# Antibody Fv replacements at the ZapA interface

The target is cell division protein ZapA from Rikenellaceae.

Target sequence: MAEEKVKINITIAGRNYPMTIDAAKEELYRVAAKRLNEKISEYTRIPKFDAQDRVAMAAFRYSMIALATEQQTSLGDQDIQELEKIEQRIRRYVKE

Starting Fv, numbered sequentially along each chain: VH: EVQLQQSGPELVQPGASVKISCKTSGYYIYVLPMHWVKQSHGKSLEWIGGIDPLFDIISYKQSFKDKATLTVDKSSSTAYMELNSLTSEDSAVYYCATDNLRYWGQGTLVTVSA VL: DILLTQSPAILSVSPGERVSFSCRASQSIDKHLHWFQQRINGSPRLLIEYATNLASGIPSRFSGSGSGTDFTLTINSVESEDIADYYCQQLYKYPLTFGSGTKLEIK

Modelled complex:
Amino acid sequence: MAEEKVKINITIAGRNYPMTIDAAKEELYRVAAKRLNEKISEYTRIPKFDAQDRVAMAAFRYSMIALATEQQTSLGDQDIQELEKIEQRIRRYVKE
Amino acid sequence: EVQLQQSGPELVQPGASVKISCKTSGYYIYVLPMHWVKQSHGKSLEWIGGIDPLFDIISYKQSFKDKATLTVDKSSSTAYMELNSLTSEDSAVYYCATDNLRYWGQGTLVTVSA
Amino acid sequence: DILLTQSPAILSVSPGERVSFSCRASQSIDKHLHWFQQRINGSPRLLIEYATNLASGIPSRFSGSGSGTDFTLTINSVESEDIADYYCQQLYKYPLTFGSGTKLEIK
């Protein structure tokens, strides 16, 4: 059975972006656009920001969130490596 | 997971100042704005202001503009609110909250004794 | 400032009943409205974000509806743990504002 494609129209900051996607992922695309538009709209509370500023600030905030998430994942891997090094040192001391 | 831990209860005299801390974990403190909310006993919630350290934006409700001062110390991952010139009307529970008020601290009781 | 009017001030219902909380905004706020639960001695807890979206970890018996000026929070089958104060809050513009709350009582 072949994956079905669907043409959808995603609206971001009042502009339409047509795209062809896997039909099974349509909800994911629509939720992502909804959340982005909600984040952009948060900056309407800041009068000095124009429309371009609001998009740029939302994009930068999502970029920072993504980096923070990646840092947590990388730190977890580094923590495992550090625990293995500590275990090796303890094993050496026990054998003395 | 995002966690906010506030400093303990304060008993202070009229005219004094108090500085409430809100220590964050589970995210980088610059990533999300921090909001502060007042709740007097038996009353509704009242927004005091918010600080967005990513863009250096601080916003106050007008009635708190001369009462509260919001700061963030990124080296300690801690947000602060200082309340000055305390009166009995400032006795309340004060909350910190982040991510459009999705995550809340446990609250800090401030009691201004007569 | 955007005024949020909650009604009624107190709701008294039996376990298992369906209950609805009303919030009216003094101007259109689109869907920029959150609903919070606050149990005695507790911090506010987000239930519904952006009028209709169930927050993470919130039971499906809670739902939200509305747009513009009239908003509703619904519990389709009230449980004893739902005894709390319920607040609406707008995030359309500064200053952020809360409704006065509705207290839910059992019996």
């Amino acid at each position: 059975m072949a994956e079905e494609k669907v043409k959808i129209n995603i609206t971001i900051a009042g502009r339409n972006y047509p795209m062809t996607i896997d039909a099974a992922k349509e909800e994911l695309y629509r939720v992502a656009a909804k959340r982005l538009n909600e984040k952009i709209s948060e900056y309407t509370r800041i009068p000095k920001f124009d429309a371009q500023d609001r998009v740029a600030m939302a994009a930068f905030r999502y970029s920072m969130i993504a980096l923070a998430t990646e840092q947590q994942t990388s730190l977890g891997d580094q923590d495992i490596q550090e625990l293995e090094k500590i275990e090796q040192r303890i094993r050496r001391y026990v054998k003395e | 997971e995002v966690q906010l831990q506030q400093s303990g209860p304060e008993l202070v005299q009229p005219g004094a100042s108090v500085k409430i801390s809100c220590k964050t974990s589970g995210y980088y403190i610059y990533v999300l704005p921090m909001h502060w909310v007042k709740q007097s006993h038996g009353k509704s919630l009242e927004w005091i202001g918010g600080i967005d350290p990513l863009f250096d934006i601080i916003s106050y409700k007008q009635s708190f503009k001369d009462k509260a001062t919001l700061t963030v110390d990124k080296s300690s991952s801690t947000a602060y609110m200082e309340l000055n010139s305390l009166t009995s009307e400032d006795s309340a529970v004060y909350y910190c909250a982040t991510d459009n008020l999705r995550y809340w601290g446990q609250g800090t009781l401030v009691t201004v004794s007569a | 400032d955007i005024l949020l009017t909650q009604s009624p001030a107190i709701l008294s219902v039996s376990p298992g009943e369906r209950v609805s909380f009303s919030c009216r905004a003094s101007q259109s706020i689109d869907k920029h409205l959150h609903w919070f639960q606050q149990r005695i001695n507790g911090s506010p807890r987000l239930l519904i974000e952006y009028a209709t979206n169930l927050a993470s970890g919130i039971p499906s018996r809670f739902s939200g509806s509305g747009s513009g000026t009239d908003f509703t929070l619904t519990i389709n089958s009230v449980e004893s743990e739902d005894i709390a104060d319920y607040y609406c809050q707008q995030l359309y513009k500064y200053p952020l504002t809360f409704g006065s709350g509705t207290k839910l009582e059992i019996k």

All structures and binding outcomes here are computational predictions, not measurements.

## Around target R61 and R45

The first mutant is VH L54->Y/VL Y94->I, and the predicted effect is negative. In the starting design, VH L54 rests against target F60, R61 and M64, while VL Y94 lies against target R45. The mutant cannot be placed reliably. Tyrosine may crowd the leucine's site, or isoleucine may cover the arginine less well than a flat ring. The starting Fv remains the working design.

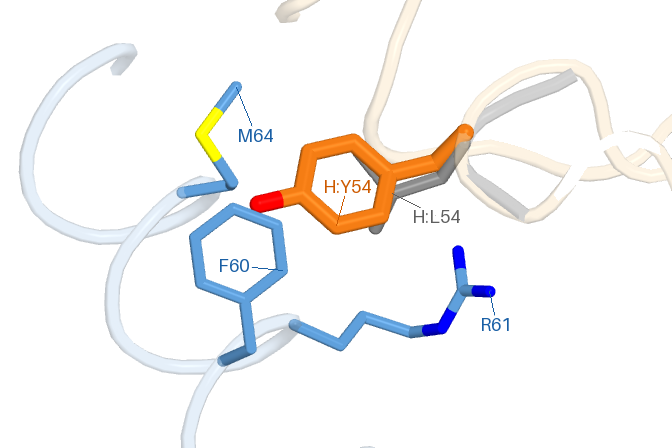
VH L54->Y overlaid on the earlier pose beside target F60, R61 and M64, with the old side chain gray, the new one orange and target residues blue. Each close-up shows one of several predicted models, with close polar atoms joined by dashes; the text goes by what most predictions agree on, which may be fewer bonds.

VH N100->E/VL Y92->W is predicted to be tolerated, with no gain. VH N100 hydrogen-bonds to target E42 and R45. Glutamate forms a salt bridge with R45 but puts a negative charge beside E42, so attraction and repulsion may cancel. VL 92 only grazes target T44 and R45 with either ring, and VH R102 gains a salt bridge to target E38. Neither replacement is kept.

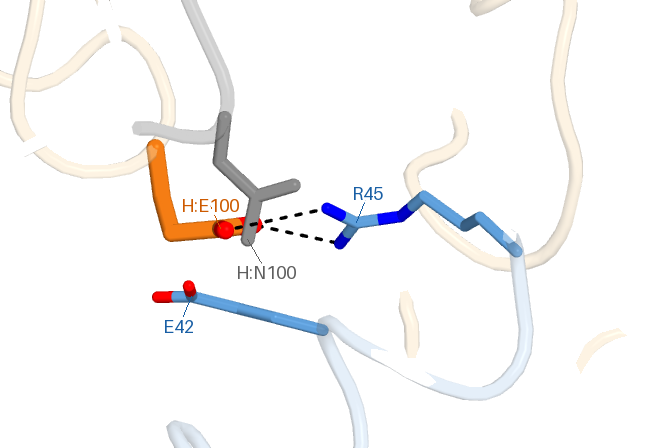
VH N100->E with target E42 and R45.

VH D52->Y/VL N53->L is less likely to bind, by the model. The replacements remove the side chains behind two polar links: the VH D52 salt bridge to target R61 and the VL N53 hydrogen bond to target K34. No dependable pose emerges, and the mutant is dropped. Losing the charge that partners R61 is a plausible cause, though either replacement could be responsible.

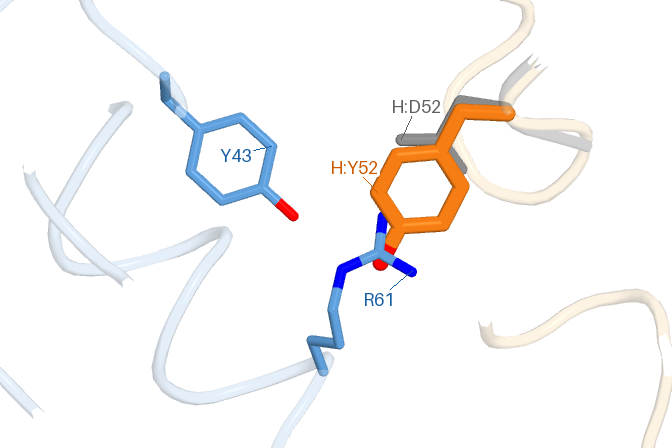
VH D52->Y overlaid on the earlier pose, with target Y43 and R61.

## CDR-H1 and CDR-H2

With VH Y30->L/VH L32->F, predicted affinity is essentially unchanged. Both original residues only brush target R61. VH L30 now hydrogen-bonds to it through the backbone, and VH F32 meets target I65. Elsewhere, VL H32 contacts target S41 and VL N53 hydrogen-bonds to target E38. The extra contacts bring no evident benefit, and the working design stays as it is.

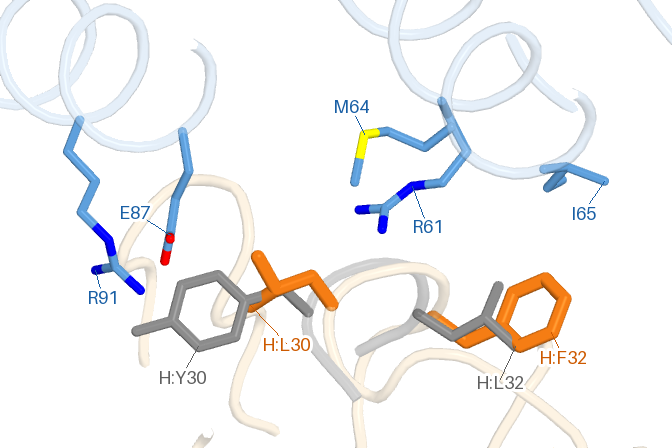
VH Y30->L/VH L32->F with target R61, M64 and I65, the old binder overlaid on the new pose.

The mutant VH L54->I/VH I57->L is predicted to be tolerated but no better. VH I54 keeps the leucine's contacts with target F60, R61 and M64, suggesting that this patch accepts either aliphatic shape. VH L57 gives up the contact with target F49 and only skims target I46. New contacts from VH Y27 to target A68 and L75, and a hydrogen bond from VL H32 to target S41, may compensate. The pair is not adopted.

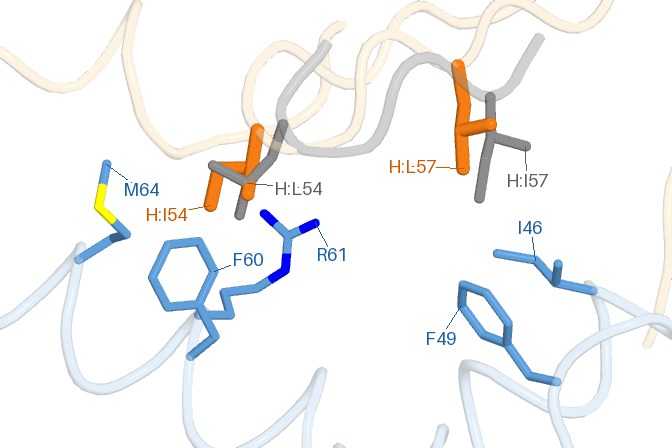
VH L54->I/VH I57->L with target I46, F49, F60, R61 and M64.

Predicted affinity decreases for VH D52->N/VH I57->R, which is discarded. Asparagine is about the size of aspartate but cannot form the salt bridge to target R61. Arginine puts a charge where isoleucine meets the ring of target F49. The pose is too uncertain to read, so these explanations remain inferences, although this is the second mutant lacking VH D52 to fare poorly.

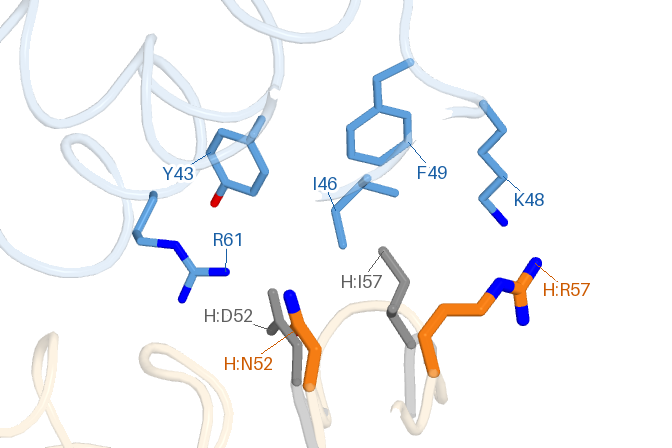
VH D52->N/VH I57->R overlaid on the earlier pose, with target Y43, I46, F49 and R61.

For VH P33->F/VH F55->Y, the predicted effect is positive. VH Y55 keeps the phenylalanine's contacts with target Y43, M57 and F60, and adds a hydrogen bond to the M57 backbone. A hydroxyl can thus find a polar partner while the ring stays in its hydrophobic site. VH F33 touches target R61 more lightly than proline does. The new bond is an appealing explanation, but its effect is not isolated. Both replacements enter the working design.

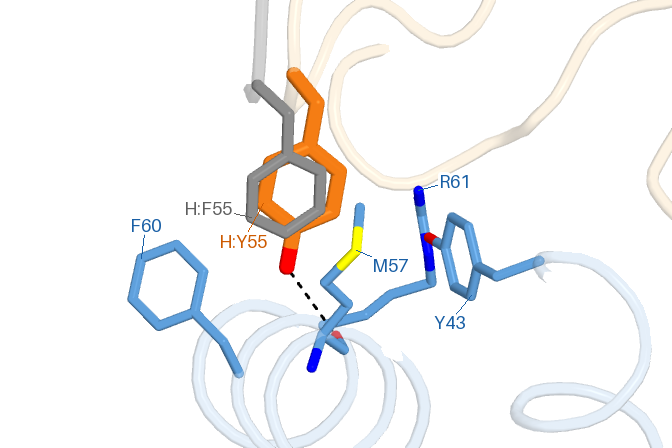
VH F55->Y with target Y43, M57, F60 and R61.

## CDR-H1 and the VL loops

VH V31->A/VL H32->K is predicted to be advantageous. Alanine at VH 31 still meets target I65 but loses the valine's contact with target M64 and its backbone hydrogen bond to target R61. VL K32 lies only loosely near target S41 and T44, much as histidine does near S41.

The pose shifts: VH Y30 takes up a backbone bond to R61 and reaches target A68, while VH Y28 leaves A68, VH L54 leaves M64, and VH D99 nears the like-charged target E38. A smaller residue may let the loop settle differently, but the contacts do not clearly explain the gain. Both replacements are carried forward.

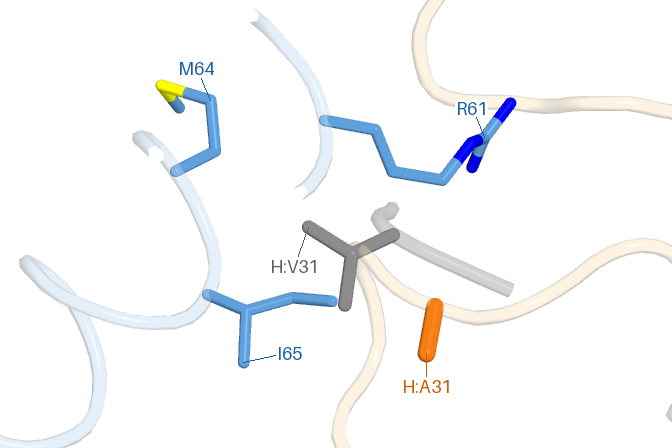
VH V31->A with target R61, M64 and I65.

On its own, VH Y30->L has a neutral predicted effect. Leucine retains the backbone bond to target R61 but loses the ring's contacts with target M64 and A68. VH Y28 picks up both, which may make up the difference. VH A31 also gains a backbone bond to R61, and VH I57 parts from target I46. The working design keeps tyrosine.

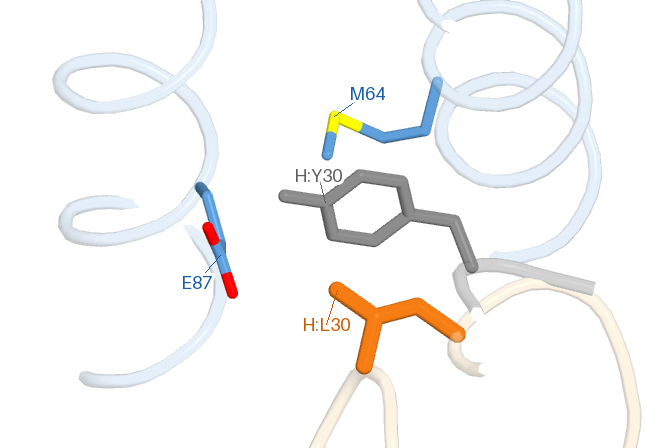
VH Y30->L with target M64 and E87, the old binder overlaid on the new pose.

The replacement VL L91->A is predicted to be damaging and is not kept. The backbone hydrogen bond to target R45 survives, so the differences lie elsewhere. VH N100 loses a hydrogen bond to target E38 and VH I57 leaves target I46, while gains include a bond from VH D52 to target Y43. Leucine's bulk may support the neighboring loops, though these mixed changes do not establish a cause.

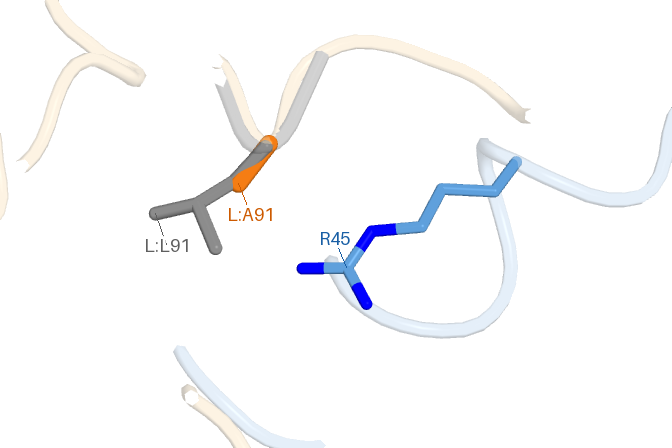
VL L91->A with target R45.

With VH L32->N, predicted affinity increases. Leucine makes only marginal contact with target R61, whereas asparagine hydrogen-bonds to target K39. The VH A31 backbone also bonds to K39, and VH Y28 settles against target M64 and A68 as VH Y30 leaves A68. A small amide appears to suit a position within reach of a lysine, offering an acceptor that neither leucine nor the phenylalanine tried earlier has. VH N32 joins the working design.

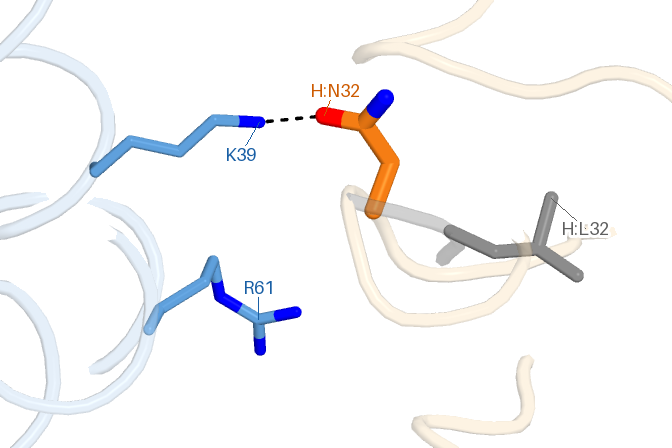
VH L32->N with target K39 and R61.

## CDR-H2, CDR-H3 and the rim of the site

VH L54->R/VL L96->P is much less likely to bind, by the model, and is rejected. VH L54 sits against target F60, R61 and M64, where arginine would bring a positive charge next to R61 and into a largely hydrophobic patch. VL L96 has little contact with target R45, but proline could distort its loop. Without a trustworthy pose, the two possibilities cannot be separated.

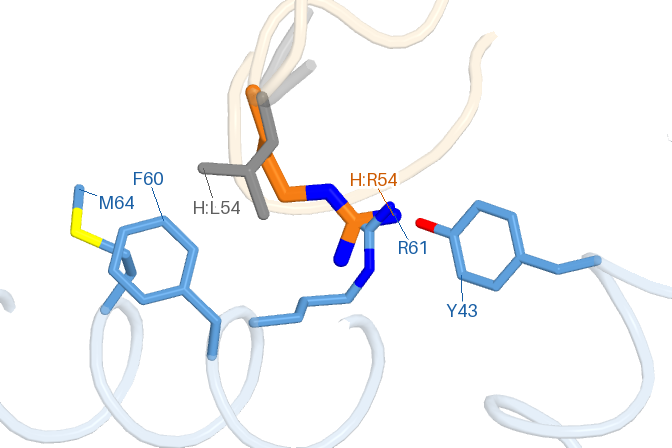
VH L54->R overlaid on the earlier pose, with target Y43, F60, R61 and M64.

The predicted effect of VH R102->Y/VL N53->P is strongly negative. Tyrosine lies against target E38 and hydrogen-bonds to it, but the arginine's salt bridge is gone. VL P53 loses the asparagine's faint contact with target K34. Around target E42, VH N100 loses its hydrogen bond and the like-charged VH D99 moves close, although VH F33 and VH H35 gain contacts. Poorer charge pairing or strain from proline could account for the drop. The working design is unchanged.

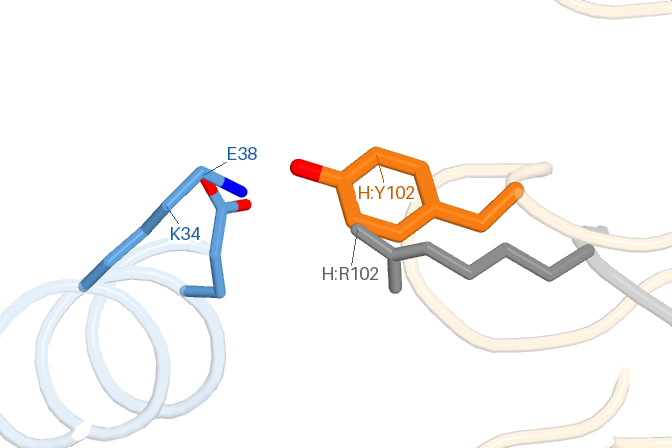
VH R102->Y with target K34 and E38.

VH Y30->F/VL K93->E is more likely to bind, by the model. VH F30 keeps the backbone bond to target R61 and extends its contacts from target M64 to I65 and A68, perhaps fitting this nonpolar surface better without a hydroxyl. VH Y28 gains hydrogen bonds to target Q72 and the backbone of A68 and T69. VH Y28 and VH L54 leave M64, and VH A31 loses its bond to target K39.

VL 93 stays at the fringe of target R45, though the charge reversal could help at a distance. Neither replacement can take sole credit, and both pass into the working design.

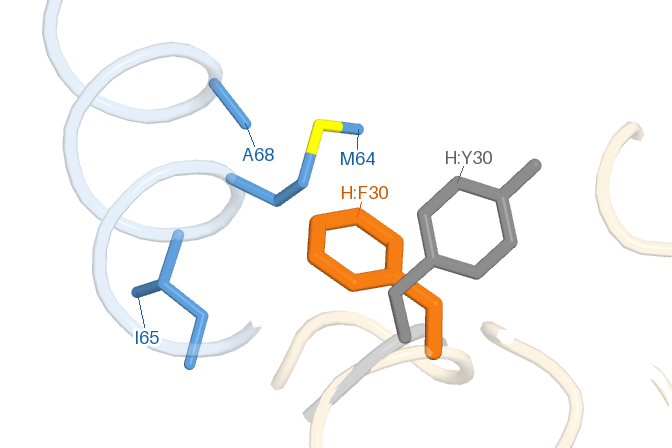
VH Y30->F with target M64, I65 and A68.

VL D30->G is predicted to be tolerated, making no real difference. Neither residue holds a persistent contact with the target, which fits the lack of effect. The aspartate stays.

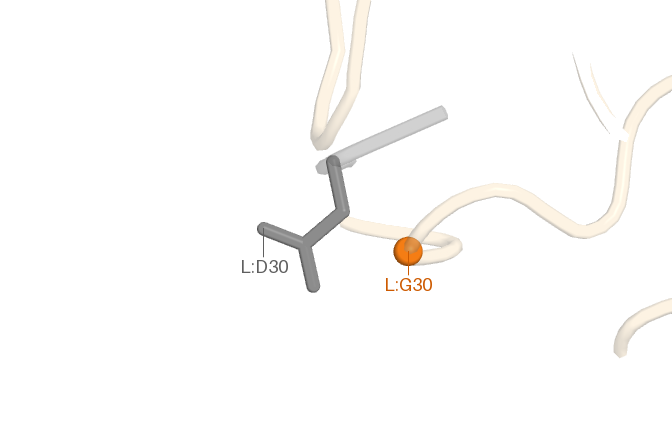
VL D30->G, with no target residue close enough to be drawn.

## The interface as a whole

The best design combines VH Y30->F/VH V31->A/VH L32->N/VH P33->F/VH F55->Y with VL H32->K/VL K93->E. It is predicted to bind far better than the starting Fv, and its interface is modelled with confidence.

Final sequence: VH: EVQLQQSGPELVQPGASVKISCKTSGYYIFANFMHWVKQSHGKSLEWIGGIDPLYDIISYKQSFKDKATLTVDKSSSTAYMELNSLTSEDSAVYYCATDNLRYWGQGTLVTVSA VL: DILLTQSPAILSVSPGERVSFSCRASQSIDKKLHWFQQRINGSPRLLIEYATNLASGIPSRFSGSGSGTDFTLTINSVESEDIADYYCQQLYEYPLTFGSGTKLEIK

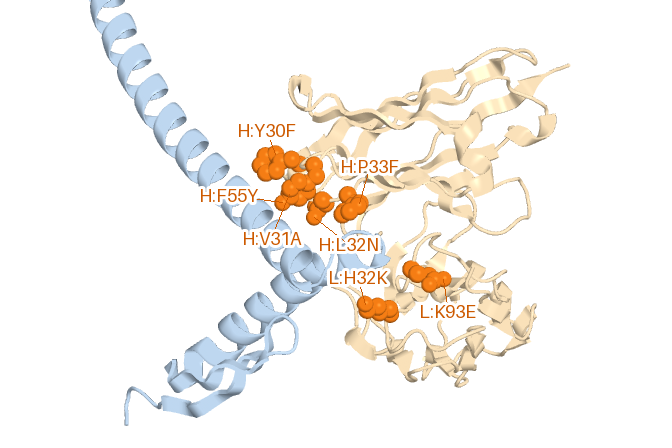
The final complex, with the target pale blue, the binder pale orange and side chains that differ from the start as orange spheres.

The predictions favor hydrophobic cover along the target's helical face. VH Y28, F30 and a small A31 together cover target M64, I65 and A68. Leucine or isoleucine at VH 54 suits target F60 and R61, and tyrosine at VH 55 meets target Y43, M57 and F60 while bonding to the backbone. VH F33 lies against target E42, Y43 and I46, and VH I57 against target F49.

They also favor matched partners for the target's charges: VH D52 for R61, VH N32 and D99 for K39, VH R102 and VL Y50 for E38, and a neutral VH N100 bridging E38, E42 and R45. VL L91 and Y94 lie against target R45, and the leucine is preferred over alanine.

The model argues against shrinking VL L91. Less certainly, because each was tried alongside another replacement, it disfavors removing the charge at VH 52 or VH 102, tyrosine or arginine at VH 54, arginine at VH 57, isoleucine at VL 94, leucine or proline at VL 53, and proline at VL 96.